Mutations in a nanobody directed against an archaeal WGR domain-containing protein

A helical tryptophan is the most distinctive residue of this target site, where it lies among other aromatic and charged side chains. The target is a WGR domain-containing protein from a Candidatus Woesearchaeota archaeon, possibly just one domain of it, and the binder is a 113-residue nanobody. All structures and binding effects described here are computed, and none has been measured.

Target sequence: MPLPSASPPHNLLPFVIFTYSIENLSKTDKVRFYYAIKGRDGKSGIVKEWNIQQLGRAVLLVPESHEHDVRAFLEHWKSAFESRRVWTVGQ

Starting nanobody: DVQLQASGGGSVQAGGSLRLSCVASQNIFSFFLLGWYRQVPGSQRERVALILNDRIRYAGSVEGRFTISRDNAKNSIYLQMNNLKPEDSAVYYCRAIDDEFYWGQGTQVTVSS

Predicted complex (target, then binder):
């Protein structure tokens, strides 16, 4: 099976998938974390600010240009996380 | 809840300097994101300089010329703007984010050639 091309295909953009855990946070900090992610209205926060797509529970699809911002965010909250680079369609 | 008051804008010739200040109505020590954005008419606000936790990030167009800083004792963040260019002309806004999202009022910066 050949390895993927080093160059992105047309119509695909570089993203980073973050998976994280907040089980170690207090109940209060979990609420604050949730609001920082999506805002109190569910339509703001870093998701809106950095054009992040939430792929599922604790799974974020982040444009490569905002990888460092999201990494800093998760480190701030002392969240355990892993990341993986992917190529996919944008927005 | 938190009010942000930005100031320090004005008119200056290209190559000049300005220092913007933003004072928060309460403690900003634990805020995840503190920083400055700017907007020219007809465009969306763009990020200029941010403090993310202890990390500082600049837009490429201002790196080396602008310096963001904070003074937690004064609940303030600053933007030192050196070697200003006409393309830096914009309304500058401060922003603070923790579990709530806040914008300050804008302060106009005008750089003439």
């Amino acid at each position: 099976m050949p390895l993927p091309s080093a160059s992105p295909p047309h119509n695909l953009l570089p993203f980073v998938i973050f998976t994280y855990s907040i089980e170690n946070l207090s109940k209060t900090d979990k609420v604050r974390f949730y609001y920082a992610i999506k805002g109190r209205d569910g339509k703001s926060g870093i998701v809106k600010e950095w054009n992040i797509q939430q792929l599922g529970r604790a799974v974020l699809l982040v444009p490569e240009s905002h990888e460092h911002d999201v990494r800093a965010f998760l480190e701030h909250w002392k969240s355990a996380f892993e990341s993986r680079r992917v190529w996919t369609v944008g927005q | 809840d938190v009010q942000l008051q930005a100031s320090g804008g004005g008119s200056v010739q290209a190559g000049g300097s300005l220092r913007l200040s933003c004072v928060a109505s309460q403690n900003i020590f634990s805020f995840f994101l503190l920083g400055w954005y700017r907007q020219v008419p007809g465009s969306q606000r763009e990020r200029v300089a941010l403090i993310l936790n202890d990390r500082i990030r600049y837009a490429g167009s201002v790196e080396g010329r602008f310096t963001i800083s904070r003074d937690n004792a004064k609940n303030s963040i600053y933007l030192q703007m050196n070697n200003l260019k006409p393309e830096d002309s914009a309304v500058y806004y401060c922003r603070a984010i923790d579990d709530e999202f806040y914008w300050g009022q804008g302060t106009q910066v005008t750089v003439s050639s």

Residues are numbered sequentially along each chain, without an antibody numbering scheme. Mutations are always in the binder. Each variant is built on and compared with the incumbent, the best design so far, which is initially the starting nanobody.

Variant 1. L52I+R55E+D98Y alters Leu52 in CDR2, which rests on target Ala72, Arg55 in the same loop, which forms a salt bridge with target Glu75, and Asp98 in CDR3, which has no steady contact. The modelled interaction gets weaker. No reliable binding mode emerges. Placing a glutamate opposite Glu75 may cause repulsion, but the mutations cannot be judged separately.

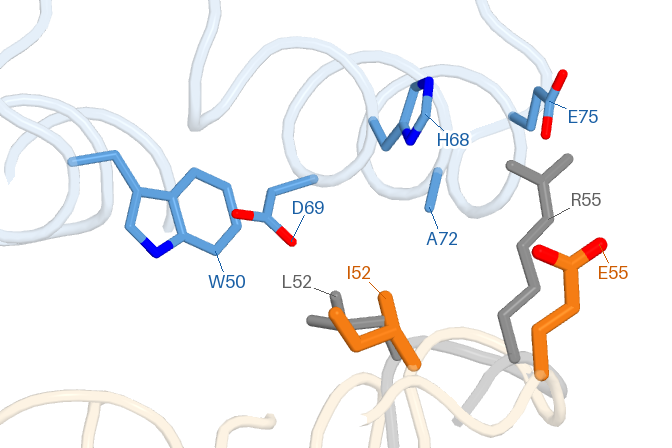
L52I and R55E with target His68, Ala72 and Glu75, showing old side chains in gray, new ones in orange and target residues in blue. Each close-up shows one of several predicted models, with close polar atoms joined by dashes; only those that persist from model to model count as bonds in the text.

Variant 2. F32D replaces the CDR1 phenylalanine that nestles against target Trp50, Ala72, Phe73 and His76. The variant is a poorer predicted binder. Its position on the target becomes uncertain, probably because a small, charged carboxylate cannot cover this largely aromatic patch and is costly to strip of water.

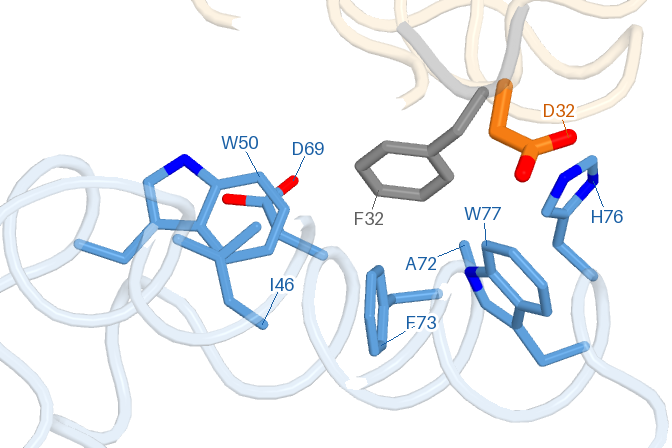
F32D laid onto the earlier pose, with target Trp50, Ala72, Phe73 and His76.

Variant 3. F32N+R55S+D98V changes the same phenylalanine, the arginine paired with target Glu75 and the uncontacted Asp98. Together they are expected to reduce affinity. The model finds no convincing pose. Losing both the aromatic packing and the salt bridge is a plausible cause, though their shares are unknown.

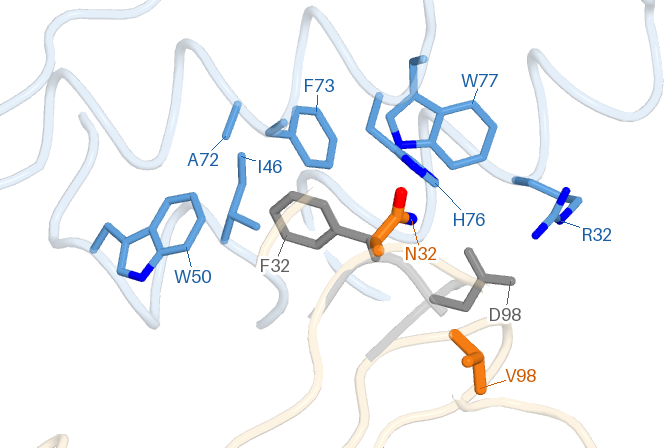
F32N and D98V laid onto the earlier pose, with target Arg32, Trp50, Phe73 and His76.

Variant 4. N53L replaces the CDR2 asparagine that hydrogen-bonds to the backbone of target Ala72. This is predicted to destabilize the complex. The nanobody no longer docks with confidence. Leucine is somewhat bulkier and cannot hydrogen-bond through its side chain, so it may fit poorly beside the polar groups of this helix.

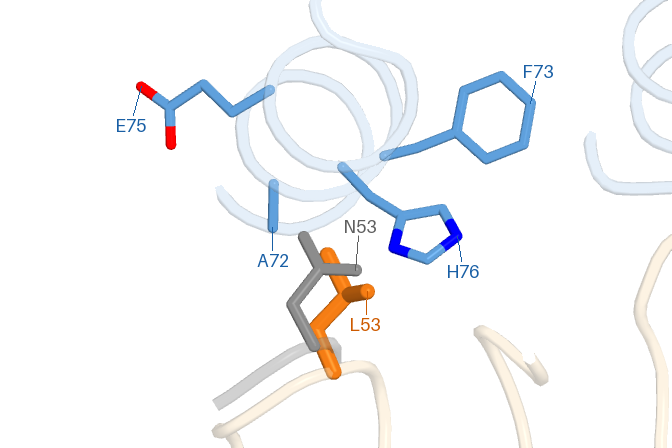
N53L with target Ala72, Glu75 and His76.

Variant 5. F32S+D98Q+E100Y changes Phe32 on the aromatic patch, the uncontacted Asp98, and Glu100 in CDR3, which forms a salt bridge with target Arg40. The combination is expected to hurt binding. No pose is well supported. Serine probably leaves the patch uncovered, but the CDR3 mutations may contribute too.

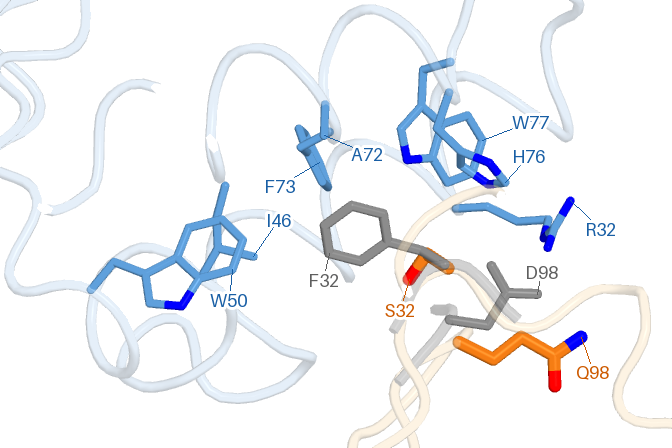
F32S and D98Q laid onto the earlier pose, with target Arg32, Trp50, Phe73 and His76.

Variant 6. S30A+L52Y+N53A alters Ser30 in CDR1, which only grazes target His76, and the CDR2 residues that meet target Ala72 by packing and by hydrogen bonding. The result is a poorer predicted binder. Its placement is unresolved. Tyrosine may crowd the helix while alanine gives up a polar contact, although neither effect is isolated.

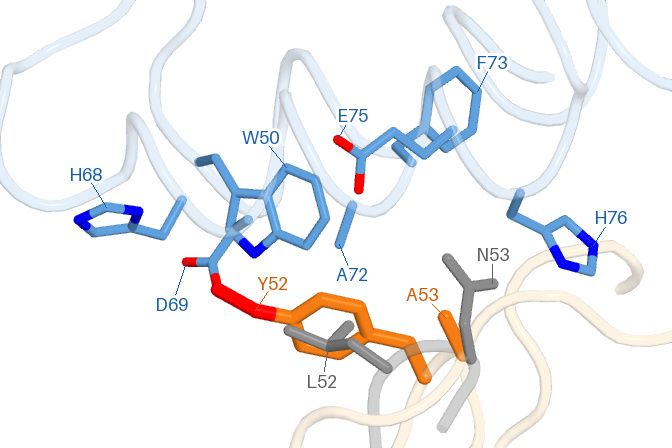
L52Y and N53A with target His68, Asp69, Ala72 and Glu75.

Variant 7. R57W replaces the CDR2 arginine that lies against target His68. The modelled interaction weakens. Tryptophan could in principle stack on histidine, but no dependable pose is found. Its broad, rigid ring may be hard to accommodate here.

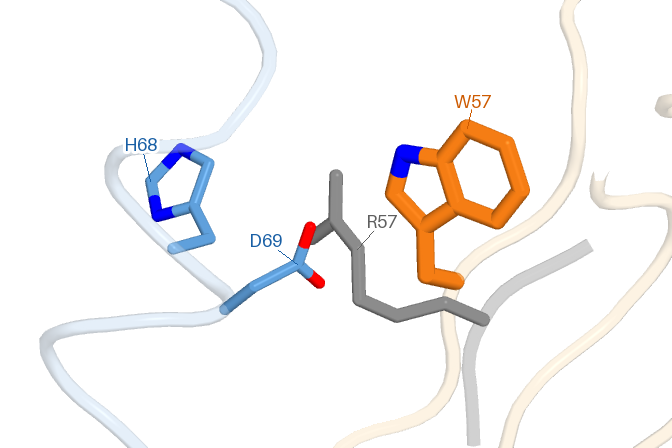
R57W with target His68 and Asp69.

Variant 8. F32V+N53T+D99G alters Phe32 on the aromatic patch, Asn53 at the backbone of target Ala72, and Asp99 in CDR3, which packs and forms a salt bridge with target Arg32. Affinity is expected to fall. The complex has no trustworthy geometry. Each CDR has a contact residue shortened or reshaped, so no single mutation can be blamed.

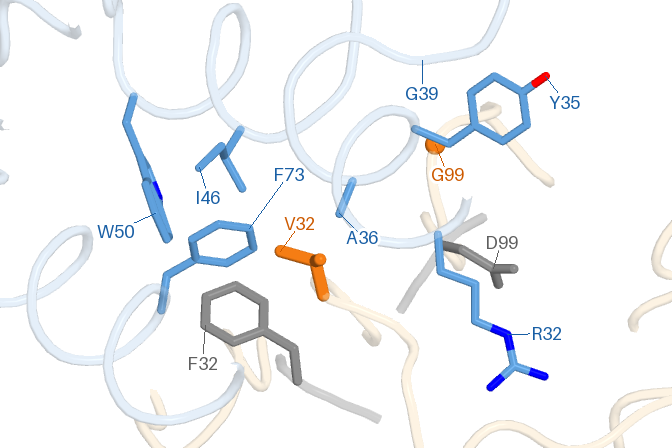
F32V and D99G with target Arg32, Ala36, Trp50 and Phe73.

Variant 9. S30W+R57M+E100D changes the serine that brushes target His76, the arginine on target His68 and the glutamate paired with target Arg40. The set is predicted to destabilize the complex. Docking is again uncertain, leaving no contacts to explain the result, though tryptophan adds considerable bulk near Phe32.

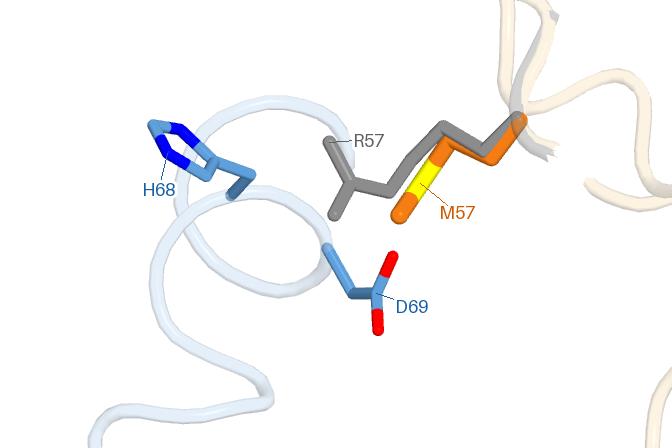
R57M laid onto the earlier pose, with target His68 and Asp69.

Variant 10. L52A trims the leucine that rests on target Ala72. Predicted binding is about the same, and the incumbent is kept. The alanine makes only marginal contact with Ala72, and binder Arg47, in the framework, loses its hydrogen bond to His66 in a target loop. The leucine's bulk therefore seems dispensable.

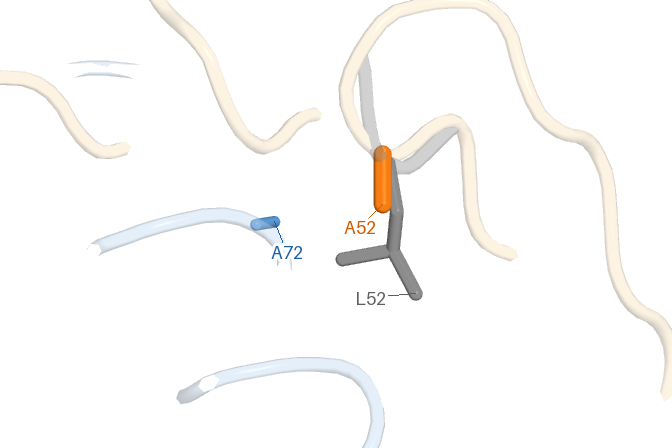
L52A with target Ala72, the old binder laid onto the new pose.

Variant 11. F32V, now alone, replaces the ring that contacts target Trp50, Ala72, Phe73 and His76. It is expected to reduce affinity. No secure pose remains. Hydrophobicity alone appears insufficient, since valine lacks the reach and flat face of phenylalanine.

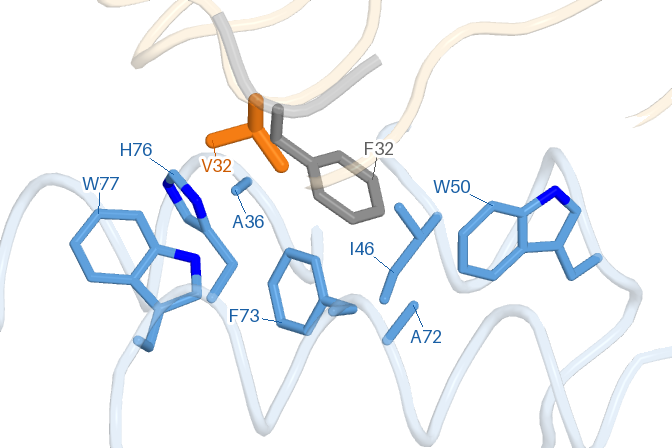
F32V with target Trp50, Ala72, Phe73 and His76.

Variant 12. N53E exchanges the asparagine bonded to the backbone of target Ala72 for an acid. The modelled interaction gets weaker, and the binding mode is ill defined. Glutamate is longer, cannot donate a hydrogen bond when charged and may be repelled by target Glu75. Together with N53L, this suggests a preference for a compact, neutral, polar side chain.

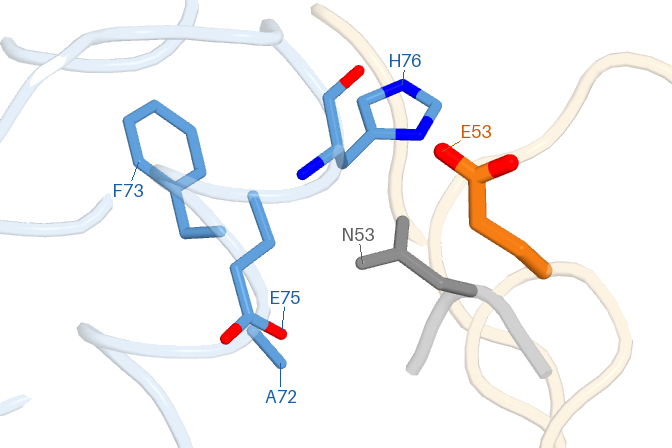
N53E with target Ala72, Glu75 and His76.

Variant 13. F29S replaces a CDR1 phenylalanine that has no steady contact with the target. The variant is a far better predicted binder and becomes the incumbent. Ser29 makes no steady contact either, while binder Asn53 gains packing against target Ala72. That small difference hardly explains so large a gain. Removing the ring may let CDR1 settle into a shape better suited to the site.

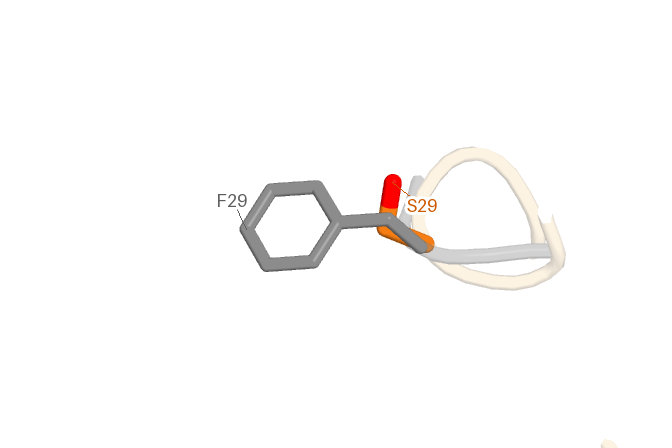
F29S, the old binder laid onto the new pose, with no target residue close enough to be drawn.

Variant 14. R57D reverses the charge of Arg57, which in the incumbent both packs against and hydrogen-bonds to target His68. Modelled binding is essentially unchanged, so the mutation is not carried forward. Asp57 has no lasting contact with the target. The arginine's contacts apparently add little, and a short acid is tolerated where tryptophan was not.

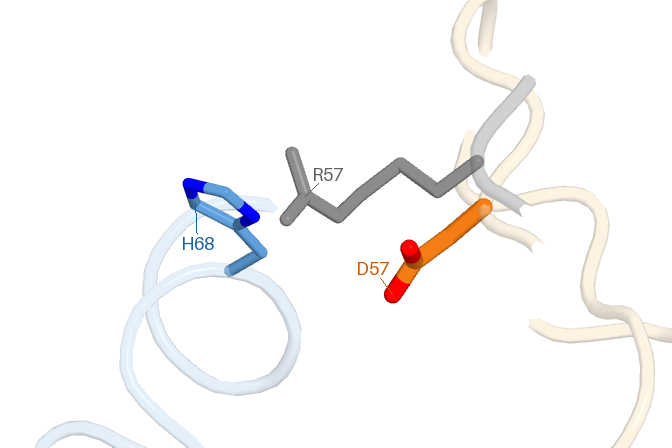
R57D with target His68.

Variant 15. N53L is tried on the F29S background, where Asn53 packs on target Ala72 as well as bonding to its backbone. It is predicted to destabilize the complex severely. The pose again becomes unreliable. The same direction on both backgrounds supports the inference that leucine suits this polar spot poorly.

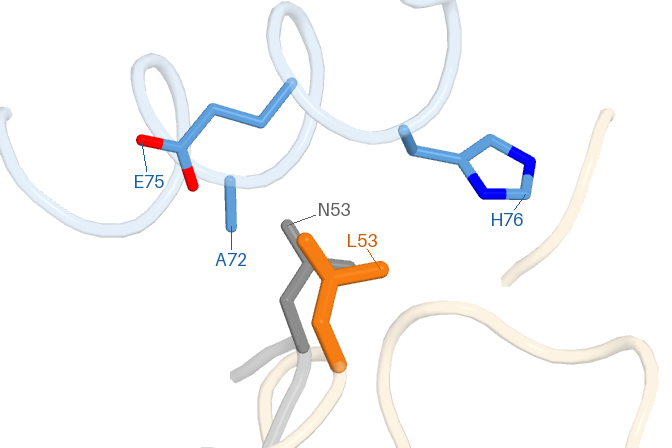
N53L with target Ala72, Glu75 and His76.

Variant 16. D98G removes a CDR3 side chain that has no steady target contact. This is expected to enhance affinity, and it joins F29S in the incumbent. Gly98 only skims target His76, but neighbouring Asp99 gains a hydrogen bond to that histidine. Meanwhile binder Asn53 loses its packing and backbone bond at target Ala72, and binder Phe101 loses a contact with target Glu49. Glycine's flexibility may let CDR3 reposition Asp99, and the Ala72 backbone bond is evidently not essential.

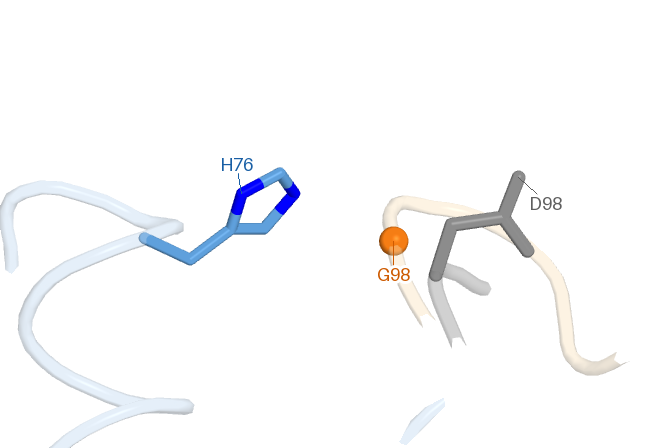
D98G with target His76.

Variant 17. F32D+L52N+R57L changes Phe32 on the aromatic patch, Leu52, which now touches target His68 and Ala72, and Arg57, which packs and hydrogen-bonds at His68. The modelled interaction gets much weaker. No credible pose is obtained. F32D was unfavorable alone and is the likeliest cause, although the other mutations may add to the loss.

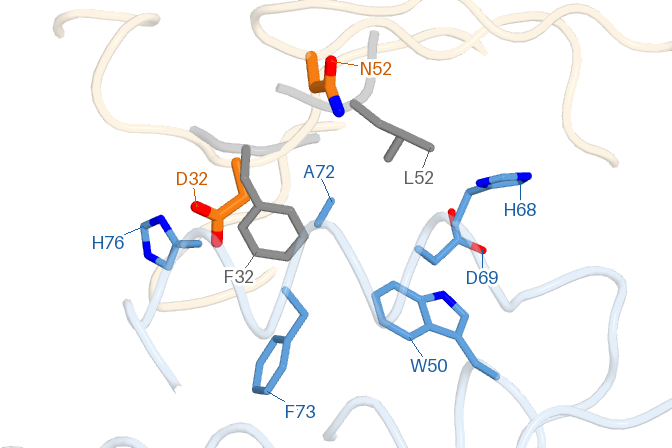
F32D and L52N laid onto the earlier pose, with target Trp50, His68, Ala72 and Phe73.

Variant 18. R55Y replaces the arginine that forms a salt bridge with target Glu75. The mutation is expected to hurt binding and is not kept. Tyr55 lies against target His68 instead. With Arg57 still present, this ring contact apparently does not make up for the lost charge pair.

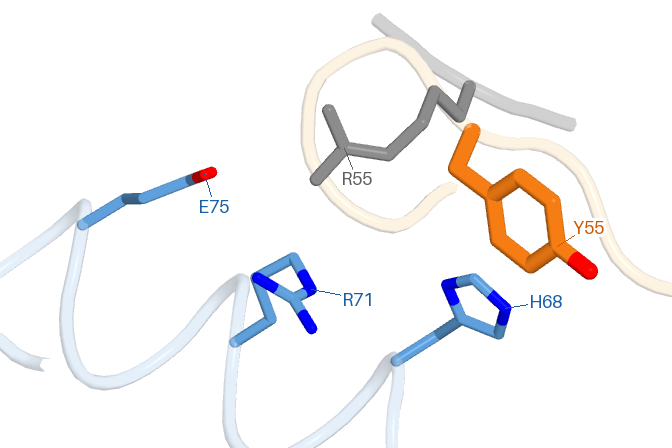
R55Y with target His68, Arg71 and Glu75.

Variant 19. R55Y+R57E+E100D changes the arginine paired with target Glu75, the arginine on target His68, and Glu100, which by now has no steady contact. The combination is predicted to stabilize the complex and becomes the incumbent. Tyr55 again packs on His68, Glu57 sits close to the like-charged target Asp69, and Asp100 has no steady partner. Binder Arg47 gains packing on target His66, while binder Leu52 trades target Ala72 for Asp69. Since R55Y alone was unfavorable, its effect seems to depend on the accompanying mutations. Removing Arg57 may free His68 for the tyrosine, but no variant isolates this, and the contacts do not fully explain the gain.

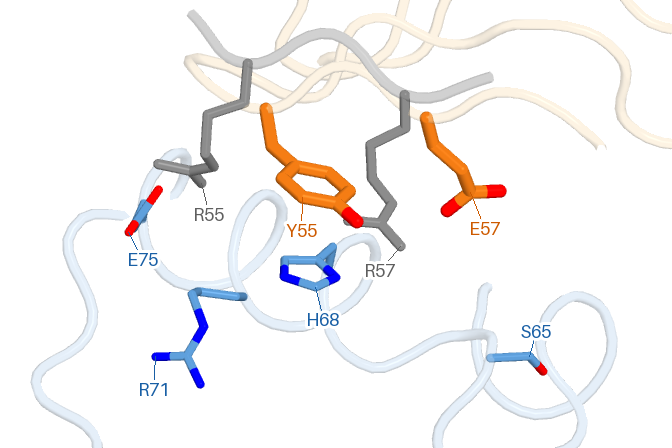
R55Y and R57E with target Ser65, His68, Arg71 and Glu75.

The best design overall carries F29S+R55Y+R57E+D98G+E100D. It is a far better predicted binder than the starting nanobody, and its interface is modelled with confidence.

Final nanobody: DVQLQASGGGSVQAGGSLRLSCVASQNISSFFLLGWYRQVPGSQRERVALILNDYIEYAGSVEGRFTISRDNAKNSIYLQMNNLKPEDSAVYYCRAIGDDFYWGQGTQVTVSS

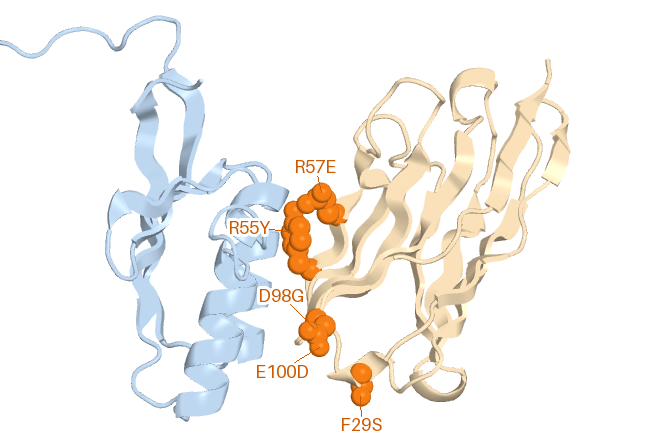
The whole final complex, with the target in pale blue, the binder in pale orange and side chains that differ from the start as orange spheres.

Against this target, the predictions favor a phenylalanine at binder position 32, covering target Trp50, Ala72, Phe73 and His76. Every smaller replacement was unfavorable, alone or in combination, and other aromatics are untested. They also favor asparagine at position 53, which in the final design packs on target Ala72 and hydrogen-bonds to Glu75.

Around this centre, binder Asp99 pairs with target Arg32, hydrogen-bonds to His76 and touches Trp77. Binder Arg47 meets target His66 and Asp69, binder Arg95 pairs with target Glu49, and binder Phe101 covers target Ala36 and Ile46. These matches of charge and hydrophobicity look worth preserving, although none of these residues was mutated alone.

Small side chains are favored at positions with little direct contact, namely serine at 29 and glycine at 98. Position 52 tolerates alanine and position 57 an acid. Position 55 favors arginine facing target Glu75, or tyrosine on target His68 when accompanied by R57E+E100D. The predictions argue against shrinking or charging position 32, leucine or glutamate at 53, tryptophan at 57, and R55Y on its own.